Biochemist: What surface does this nanobody cover on its target, an RES domain-containing protein?

The target: MLVRVWRVVPAGHQAFDGEGTRPFGSRWVPKGLPAIYTSSTLSLAALEFFVHTDPDLLPAHLVAISADVPDDSIVREIALSGLPRTWRKIPAPAELQALGRSWIVAGKTMVLSVPSVVVPVERNYVLNPAHPEFHRIHTGEAQDFSFDPRMWKGKAGGANR

The starting nanobody: EVQLVESGGGLVEAGGSLRLSCVASGLPLSLIAGAWFRQVPGQEREFVSHISGDGSTTYYADSVKGRFTISRDNAKNAMYLQMNELKPDDTAVYYCAADIGTSFRLTDPSDVAFWGQGTQVTVSS

Co-folded model of the target and the binder:
Amino acid sequence: MLVRVWRVVPAGHQAFDGEGTRPFGSRWVPKGLPAIYTSSTLSLAALEFFVHTDPDLLPAHLVAISADVPDDSIVREIALSGLPRTWRKIPAPAELQALGRSWIVAGKTMVLSVPSVVVPVERNYVLNPAHPEFHRIHTGEAQDFSFDPRMWKGKAGGANR
Amino acid sequence: EVQLVESGGGLVEAGGSLRLSCVASGLPLSLIAGAWFRQVPGQEREFVSHISGDGSTTYYADSVKGRFTISRDNAKNAMYLQMNELKPDDTAVYYCAADIGTSFRLTDPSDVAFWGQGTQVTVSS
């Protein structure tokens, strides 16, 4: 096993199929293509979920899901030093989505390792669930997850309502 | 969407020099690993040289080490192969090759995501 990766999602969205990002796209993958975003640690996965969550719309029930990336033969890495200076902008530069599309279409690997825009010294792992060899990535059982209520002082009460 | 276009091939006498160029479009070369491969008719494509996405590492097949130099110019989105001390055994079609990843060493043709159409190099004795 090279690395265990983590994902935090609402319980109703546990499918490991990348369909949640297909209609809208994401920083690294354009709309129309499936992708699963995971993080190198559960804490990073939680932080990534947190920064994209409207406190007023916080889902009542979250789960954490692990996946095991077996070896580096299925991974390609994008180094921080190779990225344009604007890579953290919102909206993301079109180059990043062009890169993700080219990676998916080429189909040489099923995992793209990229810097986290939230914590750039740490890694996120984008998974291609449409890759023919995707079954080599093994997922764990979903585990209940909740944020500490102190993370949303005065605004975070929605998750327990 | 990624295209690689080679140029600079031709006929040259043994001991001479050529410079091959590969211009990429669709993605910045800084985001991809680059390589040159070559092929003699009836044989498999053979690794020649590799350069990392940031240009910091290079790697050469033993048969060309010391004679060939790979380089890149990210402003022109181009990769180059300077070939010196050419021998008749260097006669081949030369292919520009690339894959996604900045630190990945691209030495196996099965790992190549994008190929150019090739440019002929012929070395006469």
């Amino acid at each position: 096993m090279l690395v265990r990766v983590w994902r935090v999602v609402p319980a109703g969205h546990q499918a490991f199929d990348g369909e949640g990002t297909r209609p809208f796209g994401s920083r690294w993958v354009p709309k129309g293509l499936p992708a699963i975003y995971t993080s190198s640690t559960l804490s990073l996965a939680a932080l990534e979920f947190f920064v994209h969550t409207d406190p007023d719309l916080l889902p009542a029930h979250l789960v954490a899901i692990s996946a095991d990336v077996p070896d580096d033969s299925i991974v390609r890495e994008i180094a921080l030093s190779g990225l344009p200076r604007t890579w953290r902008k919102i909206p993301a530069p079109a180059e990043l989505q062009a890169l993700g599309r080219s990676w998916i279409v080429a189909g040489k690997t099923m995992v793209l390792s990229v810097p986290s825009v939230v914590v750039p010294v740490e890694r996120n792992y984008v998974l291609n669930p449409a890759h023919p060899e995707f079954h080599r990535i093994h997922t764990g059982e979903a585990q209940d997850f909740s944020f500490d209520p102190r993370m949303w002082k005065g605004k975070a009460g929605g998750a327990n309502r | 969407e990624v295209q690689l276009v080679e140029s600079g091939g031709g006929l040259v006498e043994a001991g001479g020099s050529l410079r091959l160029s590969c211009v990429a479009s669709g993605l910045p070369l800084s985001l991809i690993a680059g390589a040159w491969f070559r092929q003699v008719p009836g044989q498999e494509r053979e690794f020649v040289s590799h350069i990392s996405g940031d240009g910091s590492t290079t790697y050469y097949a033993d048969s060309v080490k010391g004679r060939f130099t790979i380089s890149r110019d990210n402003a022109k989105n181009a990769m180059y192969l300077q070939m010196n001390e050419l021998k008749p055994d260097d006669t081949a079609v030369y292919y520009c090759a690339a894959d996604i990843g900045t630190s990945f060493r691209l030495t196996d043709p099965s790992d190549v995501a994008f190929w150019g159409q090739g440019t002929q190099v012929t070395v006469s004795s």

Structural biologist: It covers a largely hydrophobic helical patch around target L99 and W103, a strand carrying R76 and E77, and a loop with K108. Numbering is sequential along each chain, not by an antibody scheme. All structures and binding outcomes here are computer predictions, not measurements.

Biochemist: The first step is T102D. Binder T102 pairs backbones with target E77 and hydrogen-bonds to the backbone of A79. Is binding lost?

Structural biologist: Yes, predicted binding declines sharply. No reliable pose emerges, but a carboxylate probably cannot stand in for threonine's hydroxyl.

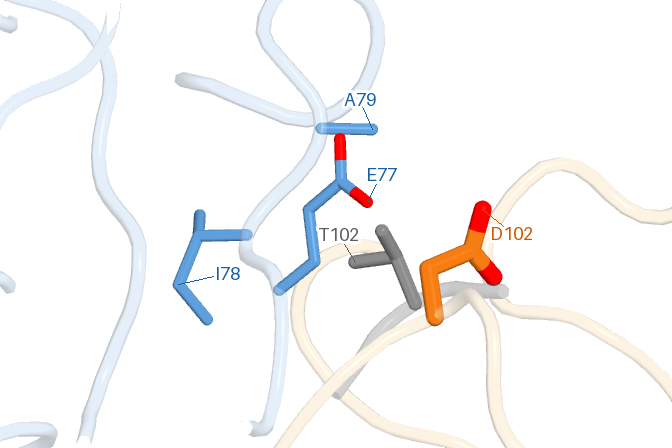
T102D near target E77, I78 and A79, with the old side chain gray, the new one orange and target residues blue. Here and below, any dashes link polar atoms that lie close in one sampled model; the text follows the consensus of the predictions, so the two can differ.

Biochemist: Binder L27 rests against target A98 and L99. Is binding lower or higher after L27S?

Structural biologist: Much lower, as modelled, and the pose is uncertain. Small, polar serine presumably leaves that hydrophobic spot uncovered.

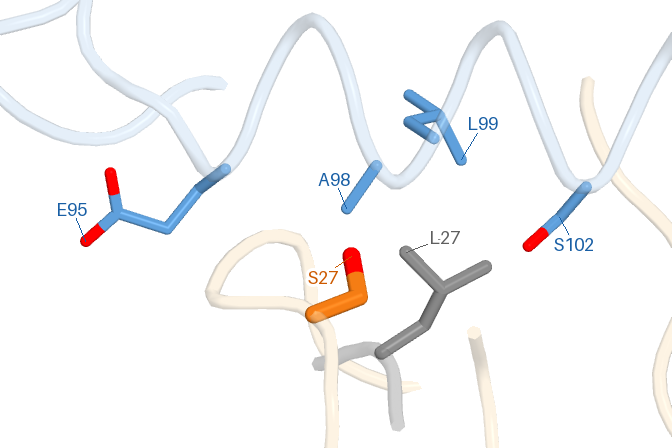
L27S near target E95, A98, L99 and S102.

Biochemist: Next, L31Y and I100Y join T102P. Binder L31 touches target L83 and L99, while I100 meets L99, W103 and, through its backbone, R76. Where does this land relative to the parent, our best design so far?

Structural biologist: Far below it in predicted binding, with no settled pose. The tyrosines may crowd the patch, and proline could disrupt backbone pairing, but their effects are inseparable.

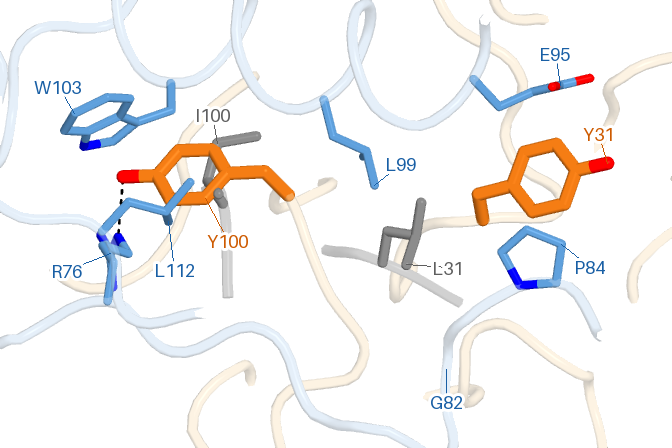
I100Y and L31Y near target R76, P84, L99 and W103.

Biochemist: Can I order T102G, removing the side chain beside target A79, without worrying about losing binding?

Structural biologist: No, predicted binding drops. The placement is unclear, but glycine lacks the hydroxyl and may loosen the loop.

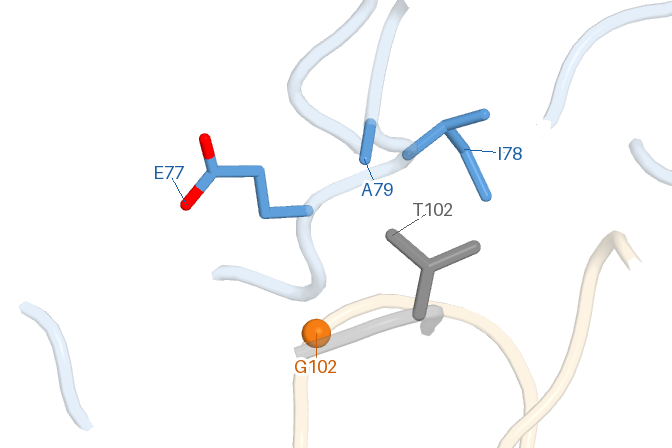
T102G near target E77, I78 and A79.

Biochemist: Now L31F, I32L and F104Y. Binder L31 sits on target L83 and L99, I32 has no stable contact, and F104 leans on target R76. Is binding lost?

Structural biologist: No, a large gain is predicted, and this becomes the parent. F31 additionally reaches target P84 and E95, Y104 adds a hydrogen bond to R76, and L32 stays off the interface. Binder I100, T102 and F114 pick up target S102, I78 and A106, respectively, although R76 loses its bonds to binder D111 and the I100 backbone. Broader packing and the new hydroxyl may both help, but neither is tested alone.

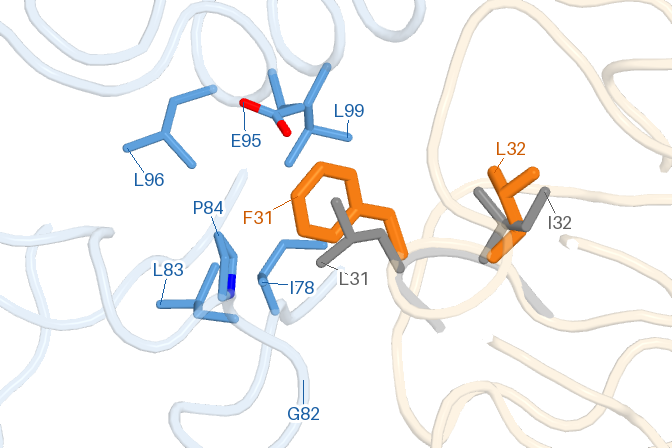
L31F and I32L near target L83, P84, E95 and L99.

Biochemist: Is binding lower or higher with T57V, T102D and P109L? Of the old residues, only T102 holds the target, along E77, I78 and A79.

Structural biologist: The prediction is far lower. D102 merely grazes target E77, A79 and G82, and the other two remain unengaged. Aspartate is the likely cause, since it also hurts alone.

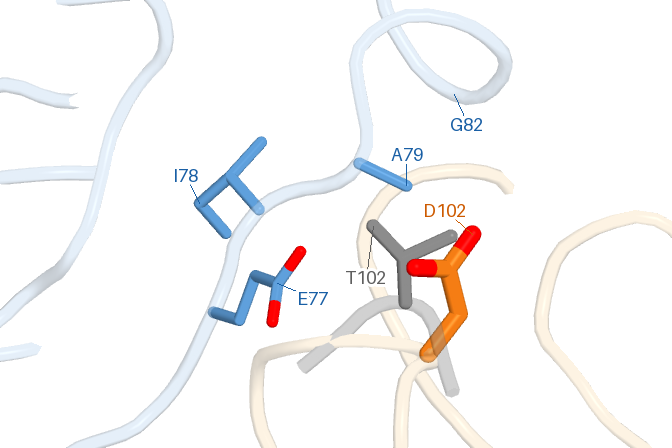
T102D near target E77, I78, A79 and G82.

Biochemist: Binder I100 nestles against target L99, S102 and W103. Where does I100L land?

Structural biologist: Far below the parent, as computed. Leucine keeps L99 and W103 but misses S102, and binder T102 loses target I78. The site seems to favor isoleucine's shape, so hydrophobicity alone is insufficient.

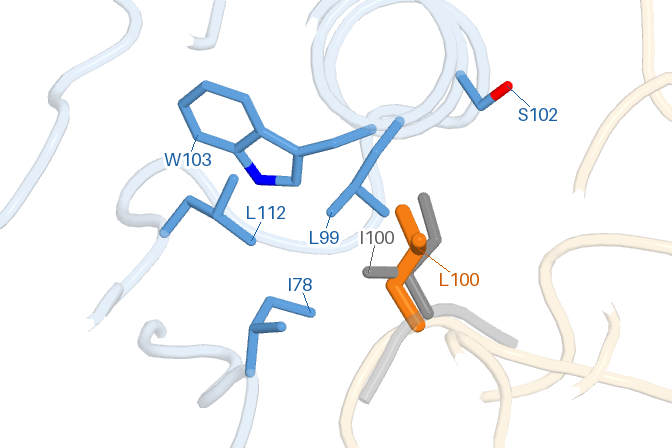
I100L near target I78, L99, S102 and W103.

Biochemist: Can I safely order I100Y, T102Y and Y104F? They alter the contacts with target W103's helix, E77's strand and R76, respectively.

Structural biologist: No, binding is expected to fall steeply, and no dependable pose appears. Two bulky rings may not fit, and F104 lacks the hydroxyl that bonds to R76.

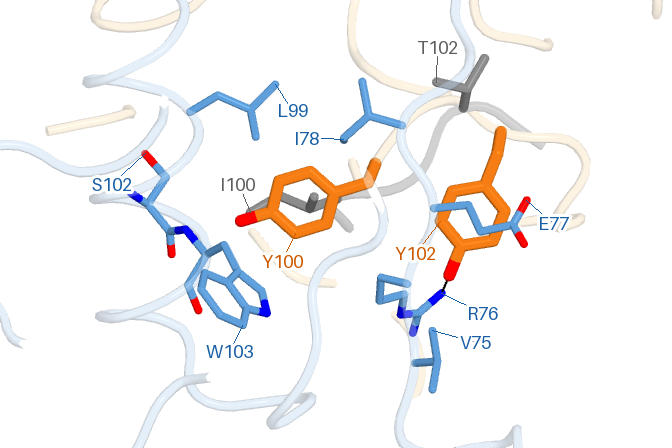
I100Y and T102Y near target R76, E77, L99 and W103.

Biochemist: Binder D99 forms a salt bridge with target R76. Is binding lost with D99E?

Structural biologist: No, predicted binding improves, and E99 is carried forward. It keeps the salt bridge and also lies against target R76 and K108. The extra methylene probably gives the acid better reach into this basic patch.

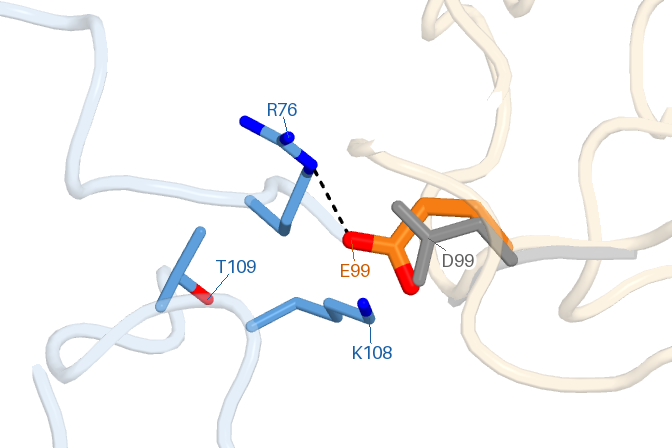
D99E near target R76, K108 and T109.

Biochemist: Binder F31 covers target G82, L83, P84, E95 and L99. E99 engages target R76 and K108, which D111 only brushes. Is binding lower or higher after F31P, E99N and D111I?

Structural biologist: Much lower by prediction, without a trustworthy pose. Losing both the ring and the negative charges plausibly weakens separate parts of the interface.

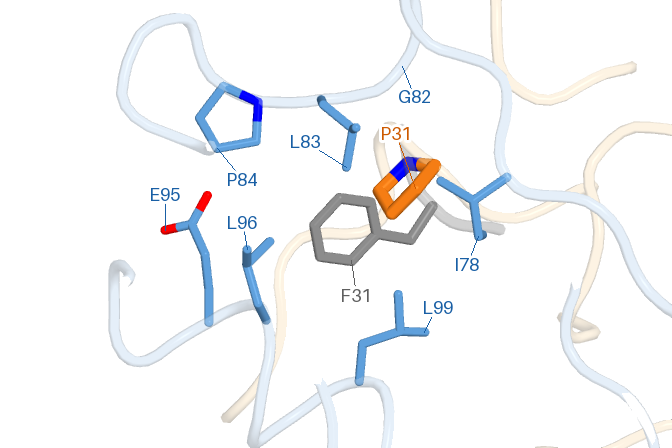
F31P, overlaid on the parent's pose, near target L83, P84, E95 and L99.

Biochemist: Where does F31V alone land, replacing that same ring?

Structural biologist: Below the parent in modelled binding. Valine touches just target I78 and L99. Binder L27, I100 and S110 also lose contacts with target A98, L99 and K108, respectively, suggesting that the ring helps seat the whole nanobody.

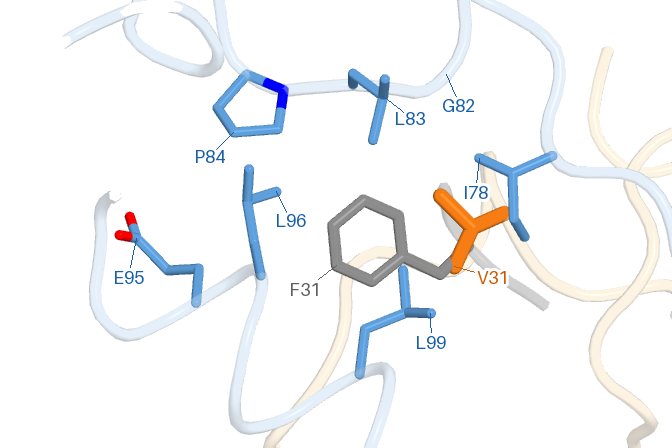
F31V near target I78, L83, P84 and L99.

Biochemist: Can I order A33S, E99D and T102A without risk? Binder A33 has no lasting contact, E99 meets target R76 and K108, and T102 holds E77 and A79.

Structural biologist: No, a large drop is predicted. S33 stays uninvolved, D99 keeps the salt bridge but loses K108, and A102 keeps the backbone pairing but loses A79. Hydrogen bonds from binder S30 to target G82 and from Y104 to R76 also vanish. The pairing and bridge apparently need the surrounding side-chain contacts.

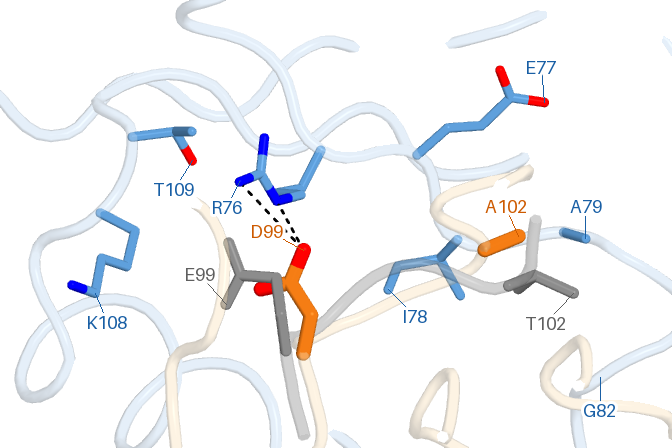
T102A and E99D near target R76, E77, A79 and K108.

Biochemist: Binder E99 pairs with target R76, V112's backbone bonds to K108, and F114 rests on S102 and A106. Is binding lost with E99R, V112F and F114Y?

Structural biologist: Yes, computed binding declines heavily, leaving the pose unresolved. Arginine beside R76 and K108 is probably repelled, though the other substitutions may contribute.

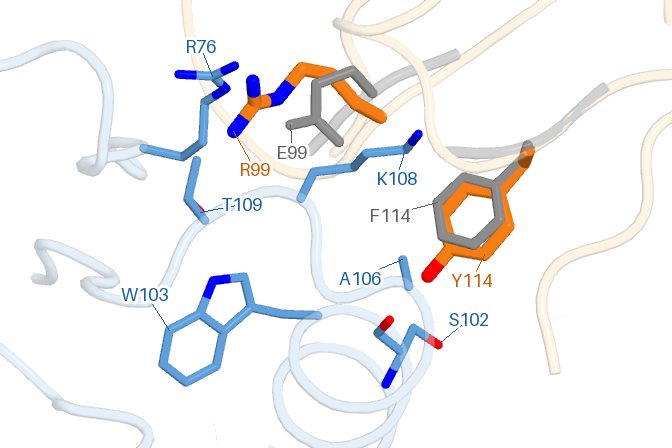
E99R and F114Y, overlaid on the parent's pose, near target R76, S102, A106 and K108.

Biochemist: Binder S30 hydrogen-bonds to the backbone of target G82. Is binding lower or higher after S30G?

Structural biologist: Neither; the prediction is essentially the same, and the parent keeps serine. Glycine only skims G82, so that bond looks dispensable.

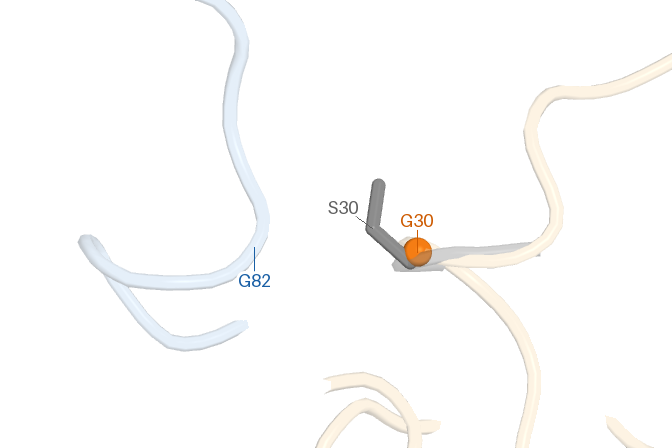
S30G near target G82.

Biochemist: Where does L27F with Y104L and F114I land? Binder L27 contacts target A98 and L99, Y104 holds R76, and F114 covers S102 and A106.

Structural biologist: Far below the parent in the prediction, with no convincing pose. F27 may be too bulky, while the others surrender aromatic surfaces, but none can be blamed individually.

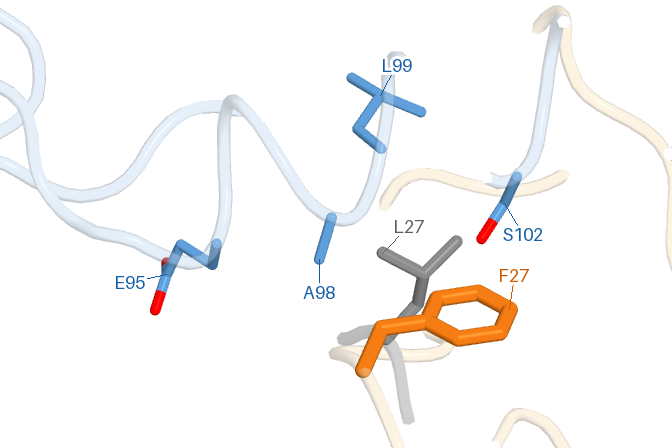
L27F, overlaid on the parent's pose, near target E95, A98, L99 and S102.

Biochemist: Can I order the reversions F31L, E99D and Y104F without losing binding? F31 spans the patch around target L83, and the other two grip R76.

Structural biologist: No, expected binding falls a long way. L31 retains only target L83 and L99, D99 loses K108, and F104 loses the hydrogen bond, although binder D111 regains its bridge to R76. Only I32L remains, so it apparently cannot sustain the gain alone.

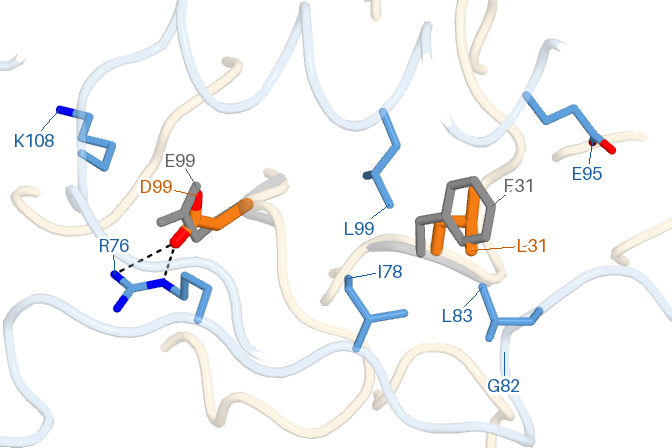
F31L and E99D near target R76, L83, L99 and K108.

Biochemist: Which design is best overall?

Structural biologist: The one carrying L31F, I32L, D99E and F104Y. It has a confidently modelled interface and is predicted to bind far better than the start.

Its sequence: EVQLVESGGGLVEAGGSLRLSCVASGLPLSFLAGAWFRQVPGQEREFVSHISGDGSTTYYADSVKGRFTISRDNAKNAMYLQMNELKPDDTAVYYCAAEIGTSYRLTDPSDVAFWGQGTQVTVSS

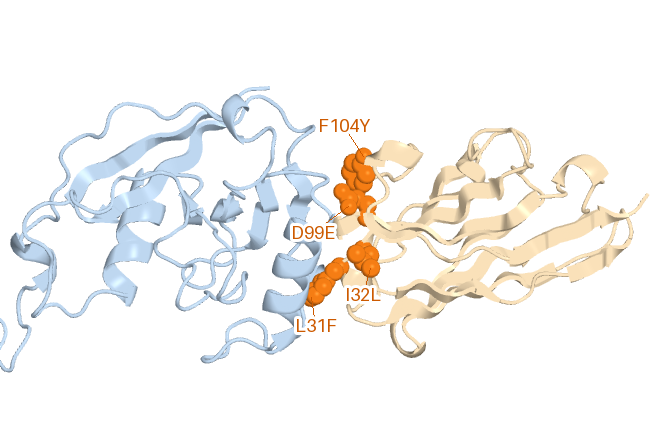
The final complex, with the target pale blue, the binder pale orange and side chains that differ from the start as orange spheres.

Biochemist: So what does this target want from a binder?

Structural biologist: The predictions favor closely fitted hydrophobic side chains on the target's helices: leucine at binder position 27, phenylalanine at 31 and isoleucine at 100. They favor threonine at 102, pairing with target E77 while bonding to A79, and glutamate at 99, reaching target R76 and K108. Binder Y104 and F114 add aromatic contacts, though their individual value is untested, while S30 seems optional. They argue against shrinking 27 or 31, replacing T102, swapping I100 even for leucine and, less certainly, putting positive charge at 99.